Mutations in a nanobody designed against 6-carboxy-5,6,7,8-tetrahydropterin synthase

The target is 6-carboxy-5,6,7,8-tetrahydropterin synthase, a bacterial enzyme of queuosine biosynthesis. The site comprises helical surfaces and the loops between them. The binder is a 117-residue nanobody, and numbering is sequential along each chain rather than by an antibody scheme.

Target sequence: MFRITKEFHFSASHQLTHLPPDHQCARLHGHNYVVVVELAAKELNSDGFVRDYHELKPLKDYIDGTFDHRHLNDVLDGYSTAENMAKHFYDWCHARWPEVAAVKVSETPKTWAEYRP

Starting nanobody: EVQLVESGGGLVQPGGSLRLSCVGSGRSIDNYRIGWYRQAPGQEPEFLARIGIFGDTKYADSVKGRFTISRDLAKSTVYLQMDYLKPEDTAVYYCNAYNKLKGVEAWGQGTQVTVSS

Computed backbone of the complex, before any changes:
């Protein structure tokens, strides 16, 4: 099984307004997010790839246009927890590239949330 | 922009079930909150259910426990499963898509649901 990963970055602010008001995450705060997409295949294509990394540009464009430098509450509906974001990016990517096996999202250098079906 | 088409309506006996589909085209529904509304003749439109971009759901009290909203991003489709239908559920059912970032809203043409003996 061959496996490749690519990292994507964005900065955004949010509030998790469904939490109690005294919870830290219920306040306005921001993160430097890292999104890592994993693709996997048993066999390589005719060029020797699982998938050419350049074909992932639509994800970069999506992140840059929708998430980066945004207050997520103003532009997205739903609770932008790292777990929910990991599943969202997985679903978005897998609908476009069947080799996508997992997505993980980091809000801090030491913490990661992963969605792997 | 996104175009919505509802289907799955029809005549059903009390206690029966139906599943409505809302298919999006023209644009991906990735960044849209999708909701279901209904309107009976001579009445105001009623919110039923919505699903946000992160998959979180909300239901009106009148349908909670009987209706379930879900989606399949690969098929660009949102579903409303309606169980234990009552004559009071008779209405035209509409799906609605809202992109918060762009402030754009779209409606389907509606599908008739009739619950009668």
């Amino acid at each position: 099984m061959f496996r490749i990963t690519k990292e994507f970055h964005f900065s955004a602010s949010h509030q998790l307004t469904h939490l109690p008001p005294d919870h830290q995450c219920a306040r306005l705060h921001g993160h430097n997010y890292v999104v890592v997409v994993e693709l996997a295949a048993k066999e390589l294509n005719s060029d020797g790839f699982v998938r050419d990394y350049h074909e992932l540009k639509p994800l970069k464009d999506y992140i840059d246009g929708t998430f980066d430098h945004r207050h997520l509450n103003d532009v997205l509906d739903g609770y932008s927890t790292a777990e929910n974001m990991a599943k969202h990016f997985y679903d978005w990517c897998h609908a476009r590239w069947p080799e996508v096996a997992a997505v993980k999202v980091s809000e801090t250098p030491k913490t990661w949330a992963e969605y792997r079906p | 922009e996104v175009q919505l088409v509802e289907s799955g309506g029809g005549l059903v006996q009390p206690g029966g079930s139906l599943r409505l589909s809302c298919v999006g085209s023209g644009r991906s529904i990735d960044n849209y909150r999708i909701g279901w509304y209904r309107q009976a003749p001579g009445q105001e439109p009623e919110f039923l259910a919505r699903i946000g971009i992160f998959g979180d759901t909300k239901y009106a009290d009148s349908v909670k426990g009987r209706f379930t909203i879900s989606r399949d991003l690969a098929k660009s489709t949102v579903y409303l499963q309606m169980d234990y239908l009552k004559p009071e559920d008779t209405a035209v059912y509409y799906c609605n898509a809202y992109n918060k970032l762009k402030g754009v809203e779209a409606w389907g043409q509606g599908t008739q649901v009739t619950v009668s003996s």

All structures and binding outcomes here are computer predictions, not measurements. Initially, the binder's CDR1 loop meets target Tyr62, Trp92 and Arg96, CDR2 lies along target Leu76 to Ser80 and His88, and CDR3 reaches target Thr66, Arg70 and Asp74 to Asp77. Each step mutates the template, the best design so far.

Step 1. The R27K, D56I, L101A variant is predicted to be strongly detrimental. In the template, binder Arg27 has no steady contact, Asp56 packs against target Gly78 and Tyr79, and Leu101 against target Thr66, Arg70 and Val75. The variant has no reliable pose, so the cause is unclear. The template stays.

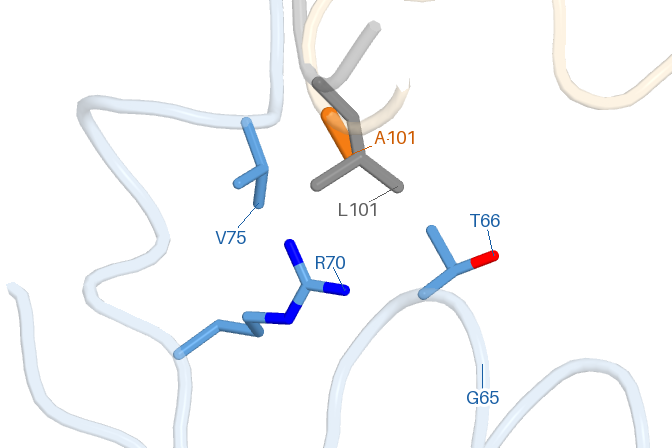
L101A near target Thr66, Arg70 and Val75, with the old side chain gray, the new one orange and target residues blue. Throughout, dashed lines are the polar contacts of just the one model drawn; some don't hold up in repeat predictions, and the text doesn't count them.

Step 2. Here I53V, D56I and L101A sharply lower predicted binding. Binder Ile53 rests on target Leu76 and hydrogen-bonds through its backbone to Asp77 and His88. Valine shortens this CDR2 side chain, but no dependable complex emerges to separate the three effects. None is kept.

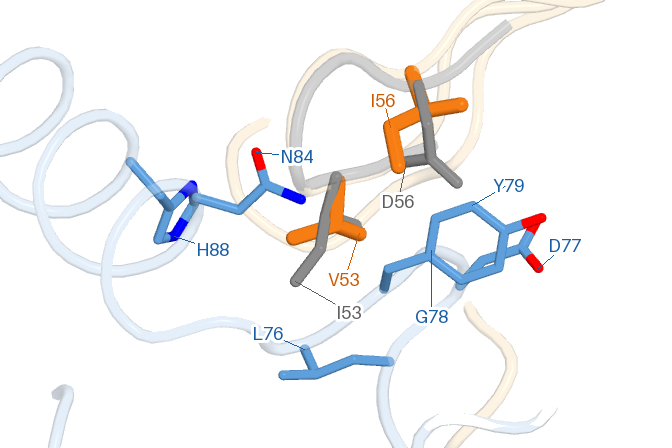
I53V and D56I near target Leu76, Asp77, Tyr79 and His88.

Step 3. The model estimates that N31S, D56I and L101A boost binding. Binder residue 31 moves its hydrogen bond and packing from target Tyr62 to Thr66. Ile56 leaves target Gly78 and Tyr79 to pack on Asp77 and bond to it through the backbone, although binder Arg33 loses its salt bridge there. Ala101 trades leucine's contacts for packing on target Asp74 and a backbone bond to Arg70. The last two mutations also appear in steps 1 and 2, so their effect seems to depend on context. All three enter the template.

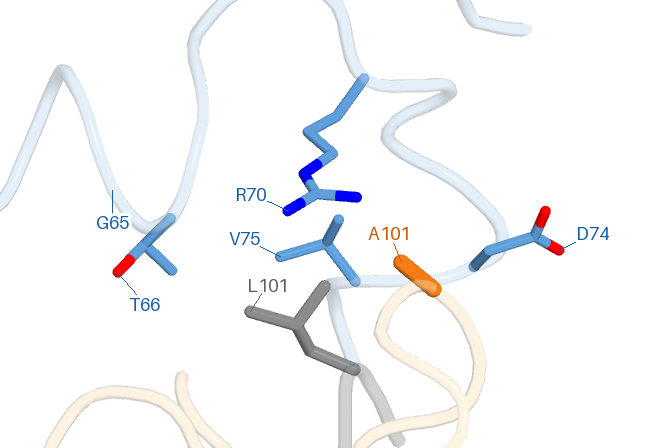
L101A near target Thr66, Arg70, Asp74 and Val75.

Step 4. If S31H, I53L and K102L are introduced, the predicted verdict is severe impairment. Binder His31 packs on target Tyr62, giving up serine's bond to Thr66. Leu53 loses the bond to target Asp77 and the packing on Val75 and His88, while Leu102 cannot make lysine's bond to the target Gly65 backbone. These lost hydrogen bonds may together explain the fall. The template stays.

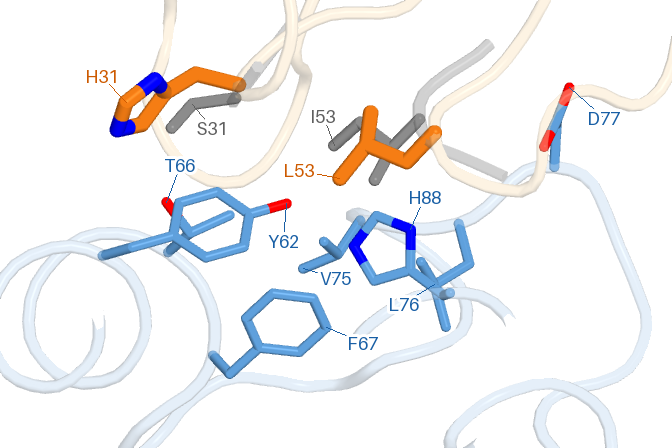
I53L and S31H near target Tyr62, Thr66, Leu76 and His88.

Step 5. The D30G, S31E, F54Y, G55D variant is predicted to be detrimental. Binder Gly30 forfeits aspartate's salt bridge to target Arg96, and Glu31 turns from target Thr66 to Tyr62 and Trp92. Tyr54 gains a bond to the target Tyr79 backbone but loses phenylalanine's packing on Met85. Asp55 sits near target Asp91, where like charges plausibly repel. The set is discarded.

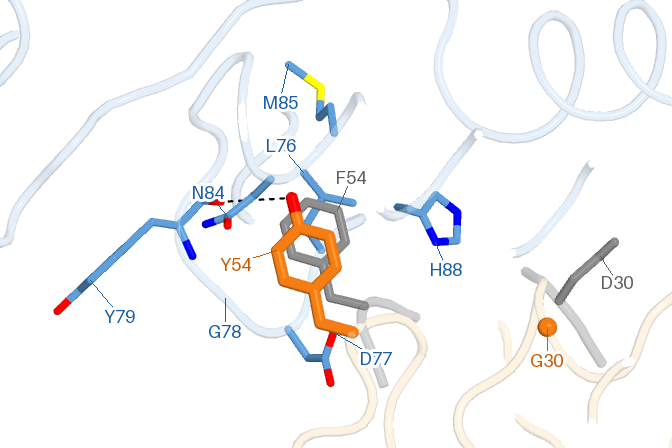
F54Y and D30G, with target Leu76, Tyr79, Met85 and His88.

Step 6. Here D30F, G52L, F54K and A101I greatly lower predicted binding. Lysine puts a charge where binder Phe54 packs among target Leu76, Gly78, Asn84, Met85 and His88. Phe30 removes the acid facing target Arg96, and positions 52 and 101 gain bulk. Any of these could matter, but the pose is too uncertain to tell. None is kept.

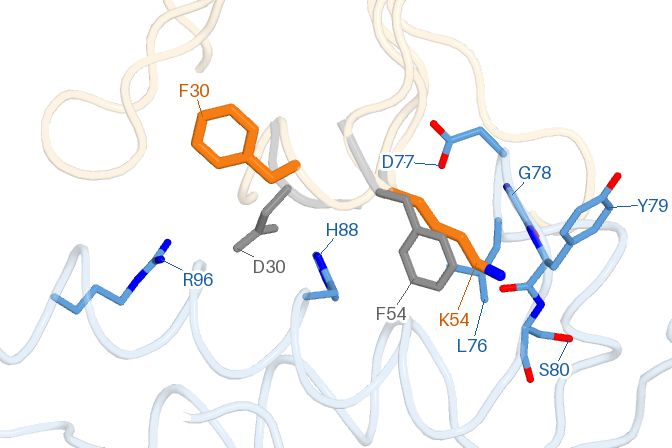
F54K and D30F laid onto the earlier pose, with target Leu76, His88 and Arg96.

Step 7. The model estimates that D30R greatly diminishes binding. Binder Asp30 pairs with target Arg96 and hydrogen-bonds to Trp92. No reliable pose remains, but a long, positive side chain would probably crowd this spot and repel Arg96. Aspartate stays.

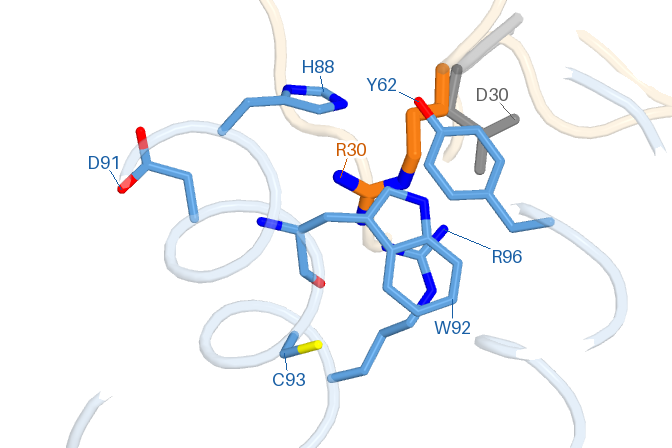
D30R laid onto the earlier pose, near target Tyr62, Trp92 and Arg96.

Step 8. If V104E is introduced, the predicted verdict is essentially no change. Neither side chain at this CDR3 position makes steady contact with the target, which probably explains why the charge is tolerated. Binder Ala101 gains a backbone bond to target Asp74 without evident benefit. Valine stays.

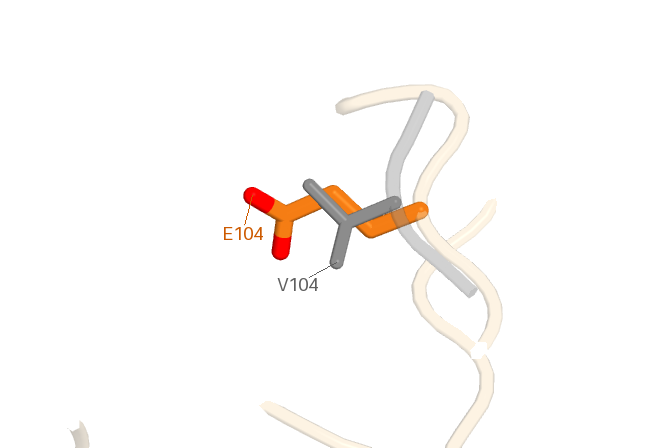
V104E, with no target residue close enough to draw.

Step 9. The I53L variant is predicted to be beneficial. Binder Leu53 keeps the packing on target Leu76 and the backbone bonds to Asp77 and His88, but loses isoleucine's packing on Val75 and His88. Binder Ala101 gains the same bond as in step 8. The contacts do not explain the gain, although leucine's more distant branch point may fit better. Leu53 enters the template, and the loss in step 4 now points toward its companion mutations.

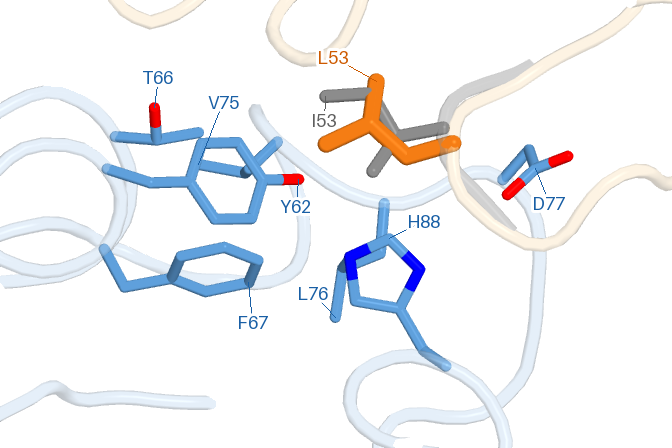
I53L near target Val75, Leu76, Asp77 and His88.

Step 10. Here L53R, I56H and K102H sharply lower predicted binding. Polar side chains replace binder Leu53 and Ile56, which pack on target Leu76 and Asp77, and histidine replaces the lysine that reaches target Gly65. Burying arginine against Leu76 may be costly, but there is no trustworthy pose to confirm it. The template stays.

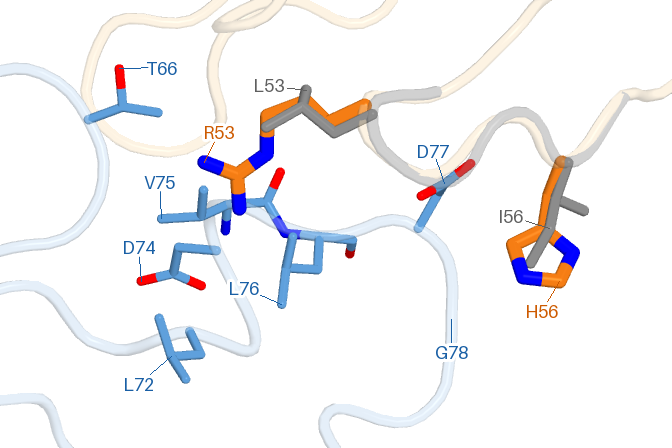
L53R and I56H laid onto the earlier pose, near target Val75, Leu76 and Asp77.

Step 11. The model estimates that R27K boosts binding. Neither basic side chain makes steady contact with the target. Binder framework residue Leu73 gains a backbone bond to target Arg96, while binder Asp30 loses one to target Tyr62, so the contacts offer no clear explanation. Lys27 is carried forward.

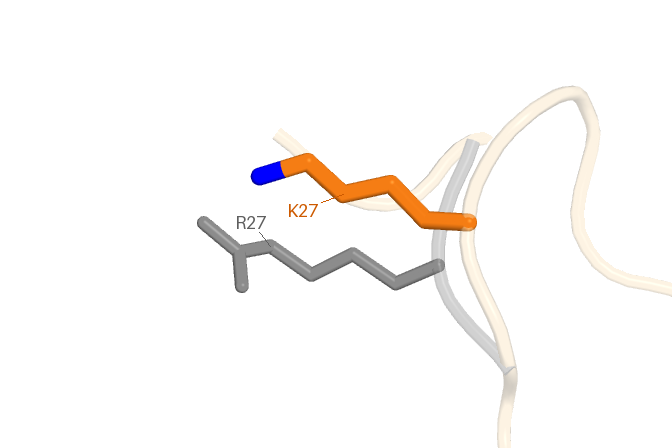
R27K, with no target residue close enough to draw.

Step 12. If S31N, L53I, G55L and I56M are introduced, the predicted verdict is impairment. Binder Asn31 packs on target Thr66 without serine's hydrogen bond, and Ile53 gains target Val75 but loses the bond to His88. Leu55 only grazes target Asp77, and Met56 reproduces isoleucine's contacts. Binder Lys102 also nears the like charge of target Arg70. No single cause is isolated, and the set is discarded.

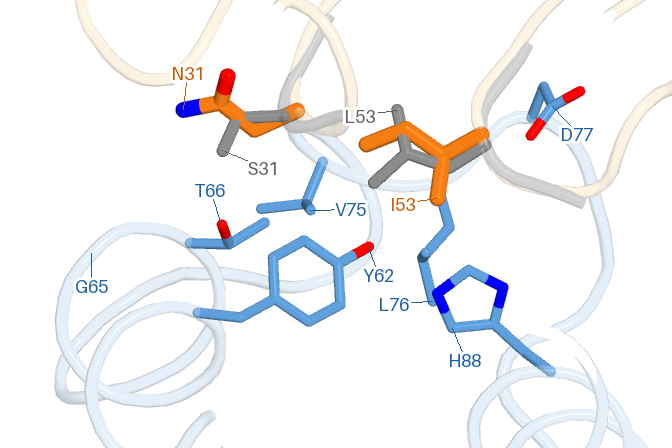
L53I and S31N near target Thr66, Val75, Leu76 and His88.

Step 13. The S31N, F54L, I56L, A101T variant is predicted to be strongly detrimental. It removes binder Phe54's ring from beside target Met85 and His88, and alters the residues facing target Thr66, Asp77 and Asp74. Leucine may fill the ring's space poorly, but the model finds no convincing pose. None is kept.

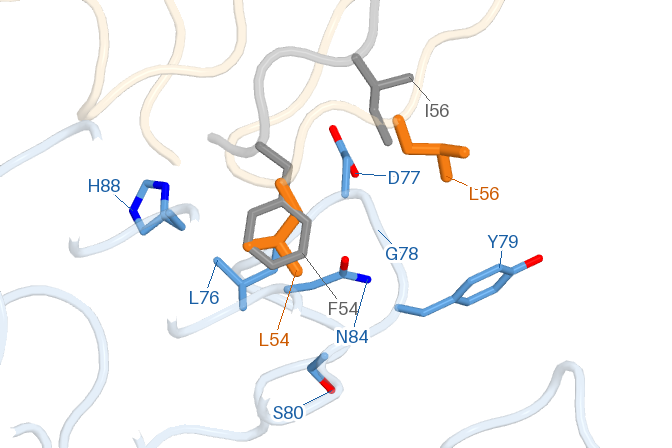
F54L and I56L near target Leu76, Asp77, Asn84 and His88.

Step 14. Here S31D sharply lowers predicted binding. Binder Asp31 packs on target Tyr62 and Thr66 without serine's hydrogen bond. Binder Asp30 also loses target Tyr62, and binder Leu73 its bond to target Arg96. A carboxylate enclosed without a partner is probably unfavorable, suggesting that this position prefers a small, neutral residue. Serine stays.

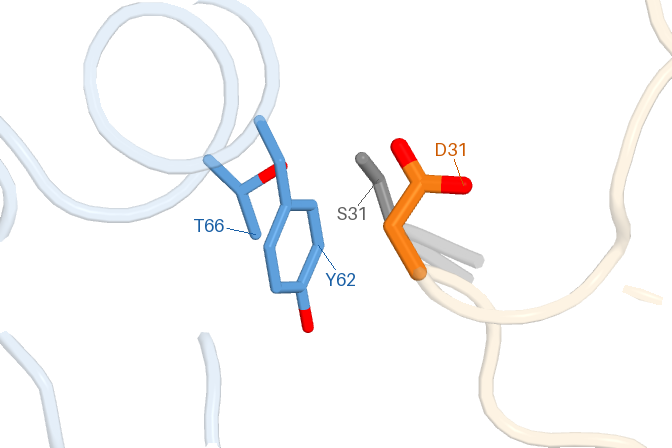
S31D near target Tyr62 and Thr66.

Step 15. The model estimates that L53H greatly diminishes binding. The variant cannot be placed reliably. A rigid, polar ring is presumably a poor substitute for binder Leu53 against the nonpolar target Leu76. Leucine stays.

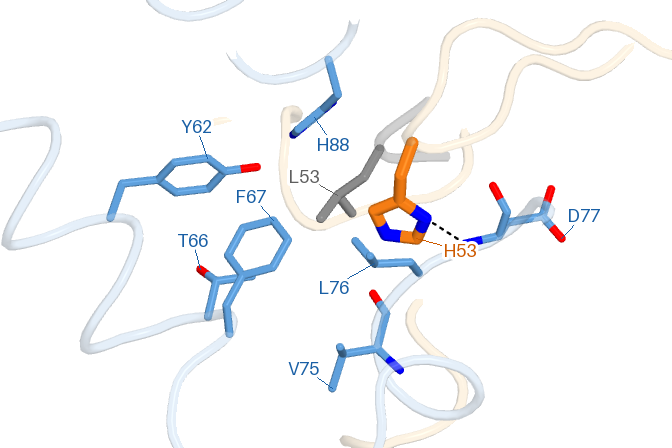
L53H near target Val75, Leu76, Asp77 and His88.

Step 16. If I29V, D30G, N99S and K102R are introduced, the predicted verdict is improvement. Binder Val29 and Ser99 have no steady contacts, and Gly30 gives up aspartate's interactions with target Tyr62, Trp92 and Arg96. Binder Lys27 now packs on Arg96 and bonds to it through the backbone, while Ser31 shifts from target Thr66 to Tyr62 and Trp92. Arg102 leaves lysine's partner, target Gly65, to pack on and hydrogen-bond to Thr66. Glycine may let CDR1 resettle, but credit cannot be divided. All four enter the template.

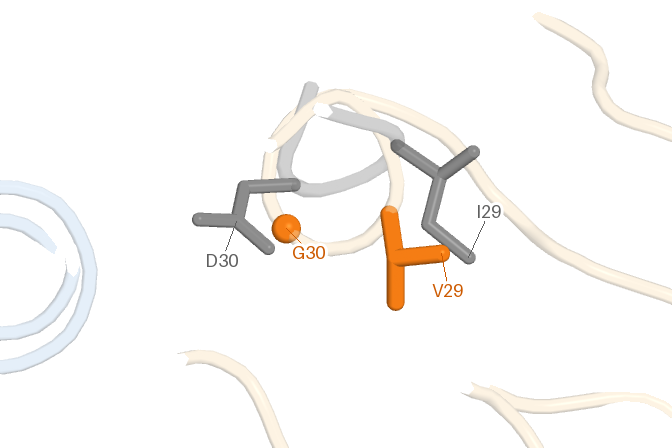
D30G and I29V, with the old binder laid onto the new pose and no target residue close enough to draw.

Step 17. The L53I variant is predicted to be detrimental. In this template, both binder side chains pack on target Val75, Leu76 and His88, with the same backbone bonds. The contact changes occur in CDR1, where Lys27 loses target Arg96, Ser31 returns to Thr66 and Gly30 bonds to Tyr62. As in step 9, leucine is preferred, perhaps for its shape, and it stays.

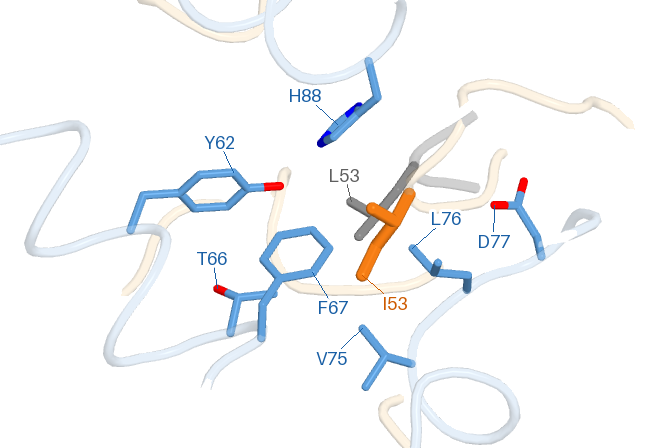
L53I near target Val75, Leu76, Asp77 and His88.

Step 18. Here K27R, S28I and R102K lower predicted binding. Binder Arg27 keeps target Arg96 and adds a bond to the Ala95 backbone, Ile28 makes no steady contact, and Lys100 gains a salt bridge to target Asp74. Lys102, however, loses arginine's hold on target Thr66, which may outweigh the gains. The template stays.

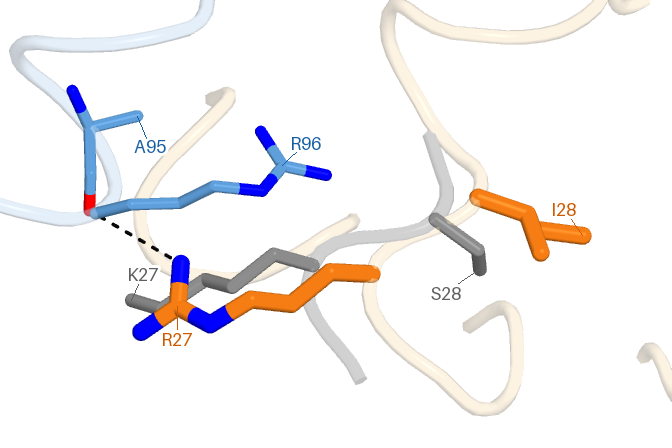
K27R and S28I, with target Ala95 and Arg96.

The best design is that of step 16, which has a confidently modelled interface and is predicted to bind far better than the start. It carries R27K, I29V, D30G, N31S, I53L, D56I, N99S, L101A and K102R.

Final nanobody: EVQLVESGGGLVQPGGSLRLSCVGSGKSVGSYRIGWYRQAPGQEPEFLARIGLFGITKYADSVKGRFTISRDLAKSTVYLQMDYLKPEDTAVYYCNAYSKARGVEAWGQGTQVTVSS

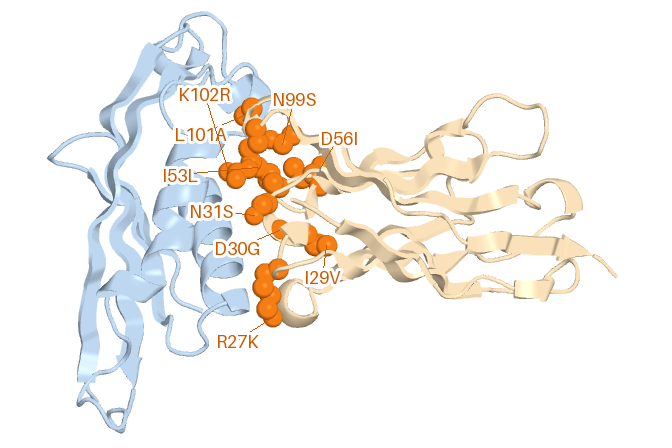
The final complex, with the target pale blue, the binder pale orange and side chains that differ from the start as orange spheres.

The predictions favor an interface centered on CDR2, with backbone hydrogen bonds to target Asp77 and His88. Binder position 53 suits an aliphatic side chain against target Val75 and Leu76, with leucine ahead of isoleucine. Phe54 packs among target Leu76, Asn84, Met85 and His88, and every variant replacing it fares worse, though it is never changed alone. Ile56 rests on target Asp77.

At the edges, the predictions favor a small, neutral Ser31 by target Tyr62 and Trp92, and Lys27 by target Arg96. They also support Ala101 and Arg102 by target Thr66 and Arg70, although both arrive with other mutations. The salt bridge from binder position 30 appears dispensable. The clearest substitutions to avoid in the binder are arginine at 30, aspartate at 31 and histidine at 53.